Engineer: The target is LfgN from Photobacterium: MSQKSISIIKRFIQDIHNDLSDYQQLYQLLKVQHYNMLHRNGDKLTAMAEPHQHLLQQLQLRAEQRTRLLNQLGMDSSPDSINRLIAALPSQYRHPVSGKWQKLKELVHTCMAQNERNSRLLMMQQDILTQVLHPDNDATYQPA

The starting nanobody, numbered sequentially like the target, is: EVQLVESGGGLVQAGGSLRLSCVASGITISGRIMAWYRQPPGNERDWVATILPIGTIYADSVKGRFTVSRDNAKNTLYLQMNSLEPEDTATYYCWDEPDNIWGQGTLVTVSS

Predicted starting complex, target first:
């Protein structure tokens, strides 16, 4: 294994660690966002927007960097390529990195699920506001 | 069991300073989103500040006067309150916001 390949592999492993940290932060932020949407704390939601956007930008840049690192090894960023890379690691890294990668995939799915819950909550709150701003009682006049 | 215990409240004259502490047990506060809230007498709880790993945000009424910090080794969240005004009189609560865990509160009274 070349010195260049070893260097790229070490950066890839650090990249997984950084993503785990940032996605854990994203999950916390999404839960906090959900709570404040439920309680209609608009000022706090507005204040959270900039930290939220910075975290998303950080994750996006790291994903682009990870794709560059894999491309330098002649690989794409597909799940199959990453699994093959991990399986080919020196034995001292193989199990720890595989565990962190699995945890990262689970955390990403958890964040996606929470983001979908937040999106649905926002849509429900807008629908209620529309009914209040257009206060007709069509449901009472439309029994059929 | 997770507990948050606030301390450092008391009586202070307007213009004075206080430092509140929130000691956590059963959780590690490093990397967690934590908040300070306050409840003025006879009123609803108001947001004061939220500390995130990537920065701290403050309500407009306290910005520039209050500072949140944490000491990960002591598992403790702090609220430094400067230039206190009578309107800052409230019970102050520490909050683990993602898991909805509140402390019992510490009373701050600012006399004119």

Analyst: All structures and outcomes here are computed predictions, not experimental measurements.

Engineer: What does P53R/P98V do to the binder?

Analyst: Predicted affinity increases greatly, making this the incumbent. In CDR2, P53 rested against target Q25. Arginine reaches further, forming a salt bridge with target D22 and a hydrogen bond to S21, alongside a backbone bond to Q25. In CDR3, V98 keeps contact with target Q28 and trades V32 for K31. The new polar bonds plausibly help, but neither swap can be credited alone.

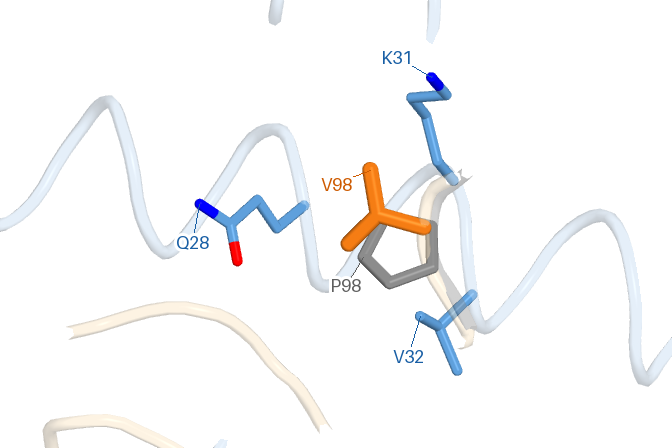
P98V beside target Q28, K31 and V32, with the old side chain gray, the new one orange and target residues blue. Here and below, any dashes link polar atoms that lie close in one sampled model; the description keeps to bonds found in a majority of the models.

Engineer: How does I57F/V98Y compare?

Analyst: It decreases predicted affinity sharply. Binder I57 lay against target A47, M48 and P51, whereas phenylalanine meets L29, V32 and M48 in a shifted pose. Y98 leaves target Q28 and K31 and only grazes Q24, while binder I33 loses its backbone bond to Q28. Two added rings may be too bulky for the original fit.

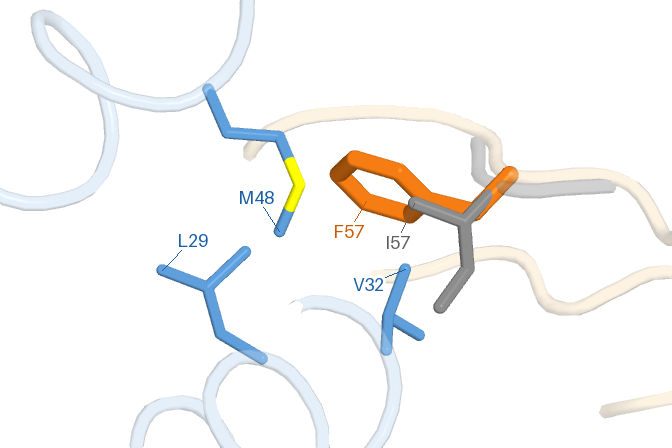
I57F with target L29, V32 and M48, the old binder overlaid on the new pose.

Engineer: What about V98A on the incumbent?

Analyst: Predicted affinity decreases greatly, and no reliable binding arrangement emerges. Alanine lacks the branches that valine sets against target Q28 and K31, so it may be too small to cover them.

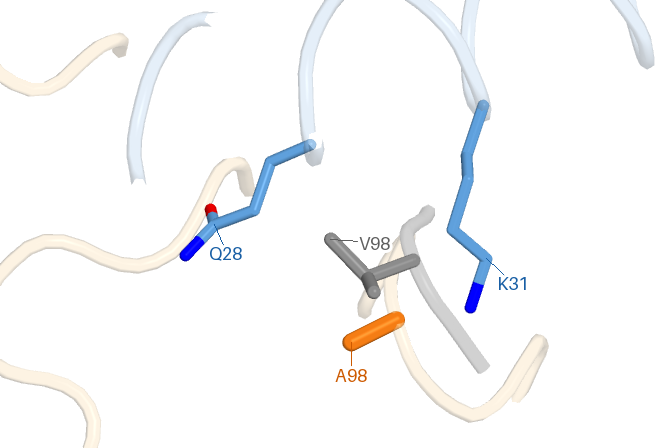
V98A overlaid on the earlier pose, beside target Q28 and K31.

Engineer: And R32L/I57V?

Analyst: This design increases predicted affinity and becomes the incumbent. The smaller V57 still touches target A47 and P51 but lets go of M48. In CDR1, L32 only brushes target Q28, as arginine did, while neighbouring G31 regains a backbone hydrogen bond to Q28 that the starting design had. Either swap could be responsible.

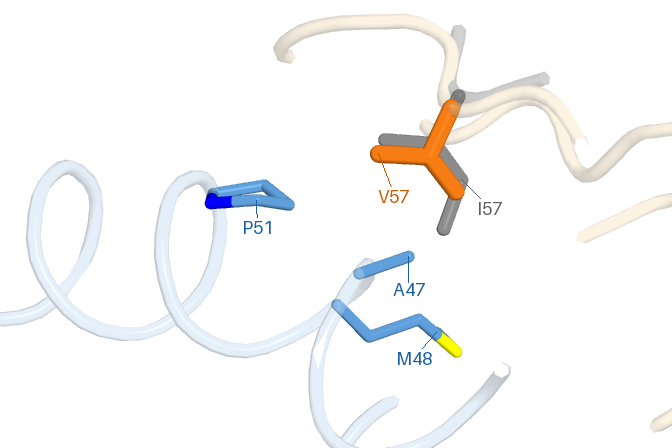
I57V beside target A47, M48 and P51.

Engineer: What happens with L32G/T50A?

Analyst: There is a large decrease in predicted affinity, with no dependable pose. Binder L32 hardly reached target Q28, and T50 in CDR2 only skimmed target K44 and M48, so the contacts don't explain it. Glycine might make CDR1 too flexible.

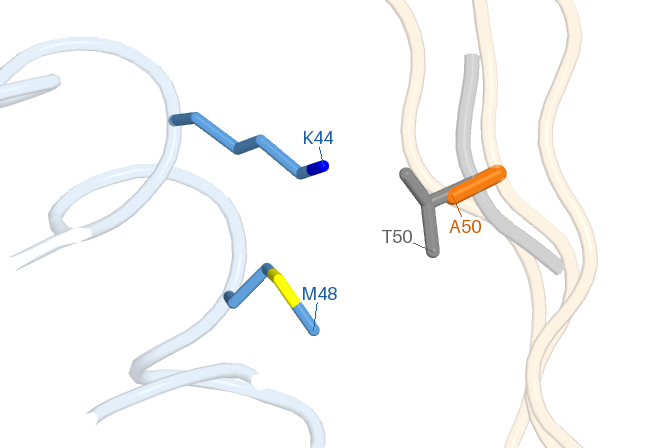
T50A overlaid on the earlier pose, near target K44 and M48.

Engineer: How does V98Y fare by itself?

Analyst: Predicted affinity decreases, so valine stays. Tyrosine keeps the contacts with target Q28 and K31 and adds Y27. Touching more of the target is not enough, and the ring perhaps fits less comfortably than a compact side chain.

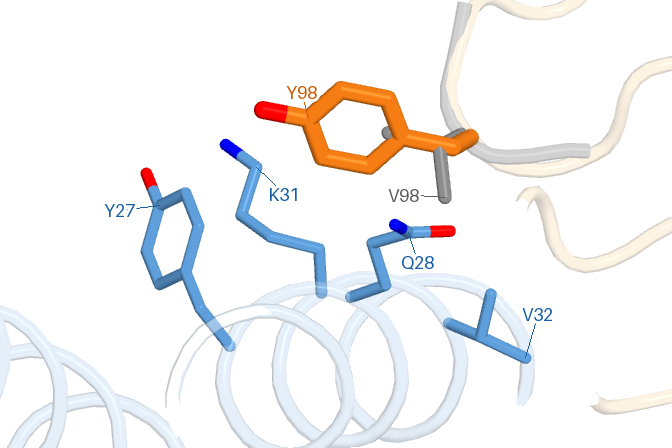
V98Y among target Y27, Q28, K31 and V32.

Engineer: What does E97D do?

Analyst: It increases predicted affinity and joins the incumbent. This CDR3 residue keeps its charge, its salt bridge to target K44 and its contact with V32, but gives up a hydrogen bond to N36. Binder T50 now settles against target M48, and binder N100 against target Y35. The shorter acid may let the surfaces draw closer.

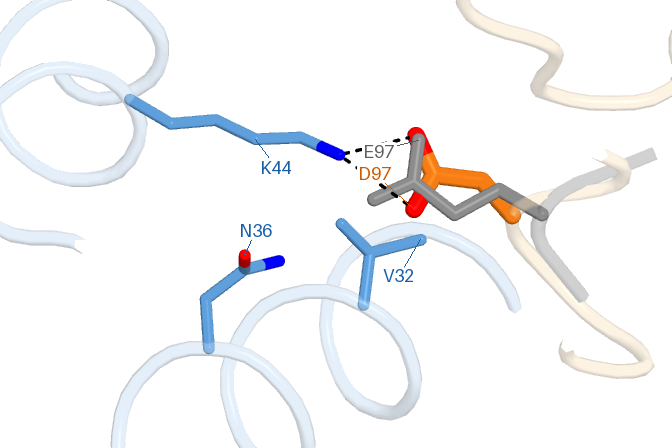
E97D with target V32, N36 and K44.

Engineer: What about V57I/V98P, which restores two starting residues?

Analyst: Predicted affinity decreases steeply. I57 exchanges target P51 for M48, and P98 moves off target Q28 to lie against K31, V32 and Y35. New contacts appear, including a salt bridge from binder D97 to target K31, but binder I33, T50 and L52 lose target V32, M48 and L29, respectively. That nonpolar packing may matter more than the additions.

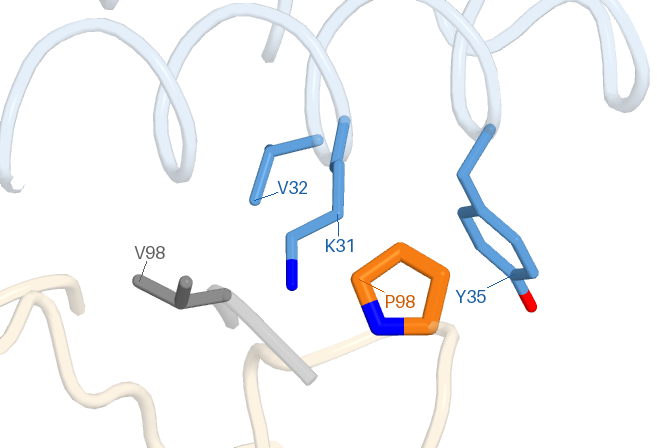
V98P with target K31, V32 and Y35, the old binder overlaid on the new pose.

Engineer: And L32N/I54P?

Analyst: The pair greatly decreases predicted affinity, and the binder cannot be placed with confidence. Its I54 covered target P51 and L55, a nonpolar patch suited to isoleucine. Proline could shrink that contact or distort CDR2, though the polar asparagine in CDR1 may also contribute.

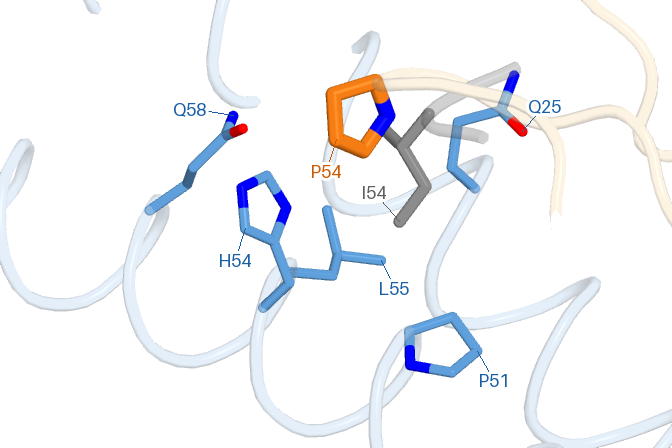
I54P near target Q25, P51, H54, L55 and Q58.

Engineer: What comes of G31L/I33L, both in CDR1?

Analyst: Predicted affinity decreases by a wide margin. The backbone bond from binder position 31 moves from target Q25 to Q28. L33 retains isoleucine's contacts with target Q28 and L29 but misses V32. Further away, binder I54 loses target L55, and binder V98 loses target K31. A changed loop shape may loosen the whole fit, but the swaps can't be separated.

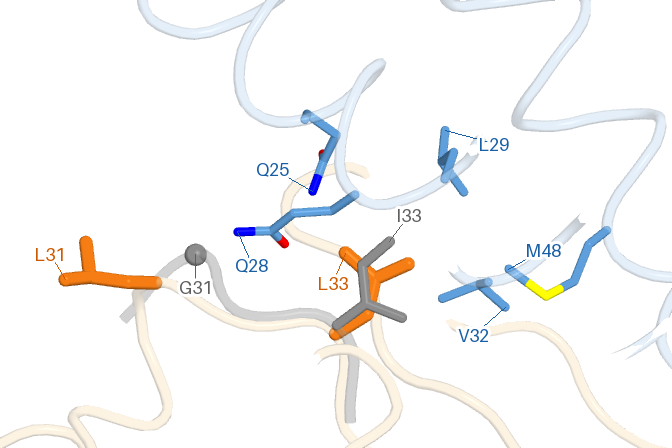
G31L/I33L with target Q25, Q28, L29, V32 and M48.

Engineer: How about L52K?

Analyst: A large decrease in predicted affinity follows, without a trustworthy pose. Binder L52 in CDR2 sits against target L29 and P51. Lysine would bring a charge onto that hydrophobic surface, where shedding its water is probably costly.

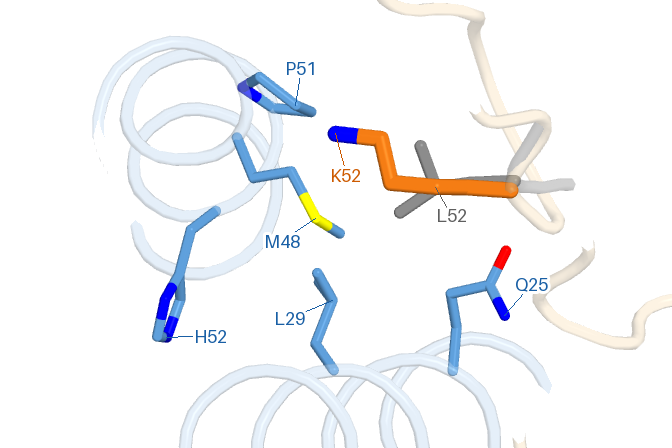
L52K overlaid on the earlier pose, with target Q25, L29, M48, P51 and H52.

Engineer: What is the result of I33E/L52M?

Analyst: Predicted affinity decreases greatly, and the binding arrangement is uncertain. Binder I33 nestled against target Q28, L29 and V32, a largely nonpolar setting for a glutamate. Methionine is a chemically milder replacement for L52 against target L29 and P51, but this design doesn't show that it is harmless.

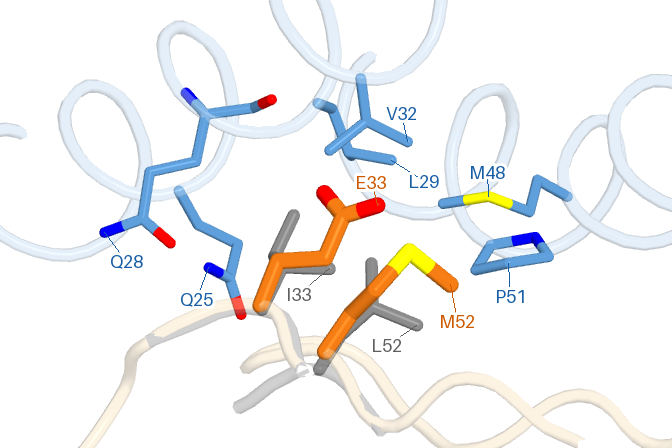
I33E/L52M overlaid on the earlier pose, with target Q25, Q28, L29, V32, M48 and P51.

Engineer: And L32V alone?

Analyst: It sharply decreases predicted affinity, leaving no convincing pose. Leucine's faint contact with target Q28 doesn't account for that. Arginine and leucine are both accommodated here, while designs with glycine, asparagine or valine fare badly, so this binder position may support the shape of CDR1.

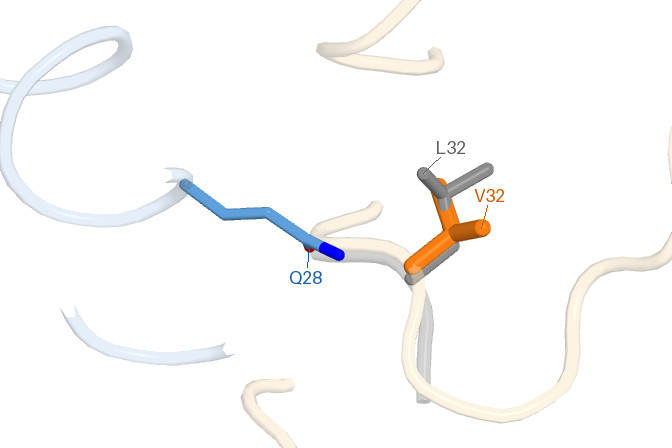
L32V overlaid on the earlier pose, beside target Q28.

Engineer: What does T50D/R53L give?

Analyst: It gives a large decrease in predicted affinity. D50 stays against target M48 and gains a salt bridge to K44. L53, however, merely leans on target Q25, without arginine's bonds to S21, D22 and Q25, and binder V98 loses target K31. Removing that polar network is a plausible cause, although an acid beside target M48 may carry its own cost.

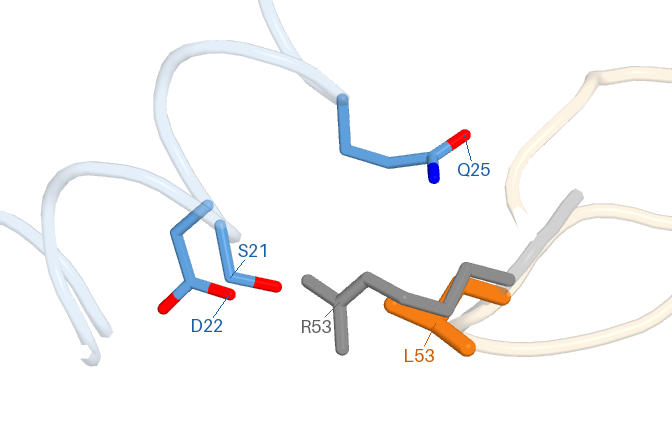
R53L with target S21, D22 and Q25.

Engineer: How does L52R fare?

Analyst: Predicted affinity decreases steeply, and no pose is reliable. Like lysine, arginine replaces the leucine facing target L29 and P51 with a long, charged side chain. Together, the two single swaps suggest that this site needs a nonpolar residue.

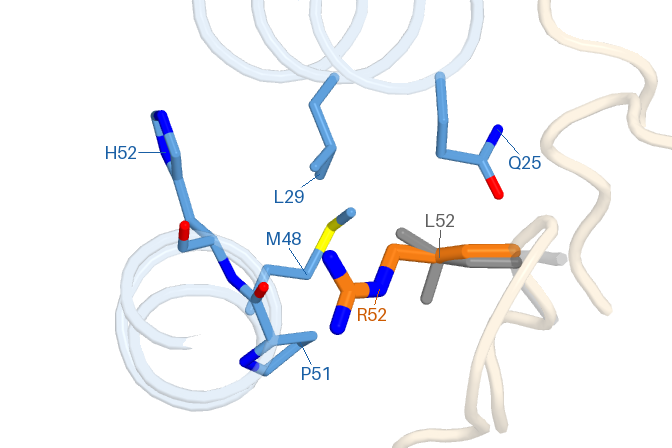
L52R overlaid on the earlier pose, with target Q25, L29, M48, P51 and H52.

Engineer: Which design is best overall?

Analyst: The incumbent carrying R32L/P53R/I57V/E97D/P98V, with a confidently modelled interface and a large increase in predicted affinity over the start: EVQLVESGGGLVQAGGSLRLSCVASGITISGLIMAWYRQPPGNERDWVATILRIGTVYADSVKGRFTVSRDNAKNTLYLQMNSLEPEDTATYYCWDDVDNIWGQGTLVTVSS

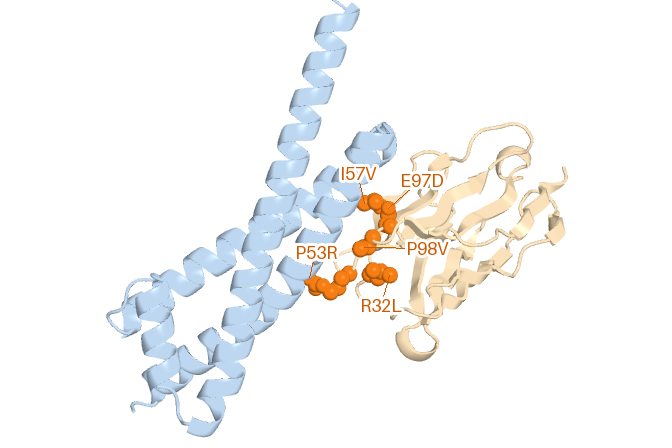
The final complex, with the target pale blue, the binder pale orange and side chains that differ from the start as orange spheres.

Engineer: What does this target want from a binder?

Analyst: The predictions favor medium-sized aliphatic side chains against its helices: binder I33 on target Q28, L29 and V32, L52 on L29 and P51, I54 on P51 and L55, and V57 on A47 and P51. Against target Q28 and K31, they prefer valine at binder position 98 to either alanine or tyrosine.

Around that packing, they favor complementary charges, with binder R53 reaching target D22 and the short acid D97 meeting target K44. Binder Y37 and W47 also engage K44, while W95 and N100 cover target Y35. The best design keeps G31, L32 and T50 too, and position 32 is sensitive despite scarcely touching the target.

The predictions argue against positive charge at binder position 52 and valine at 32. Less certainly, because the swaps come in pairs, they disfavor an acid at 33, proline at 54, an aromatic ring at 57 and removing the arginine at 53.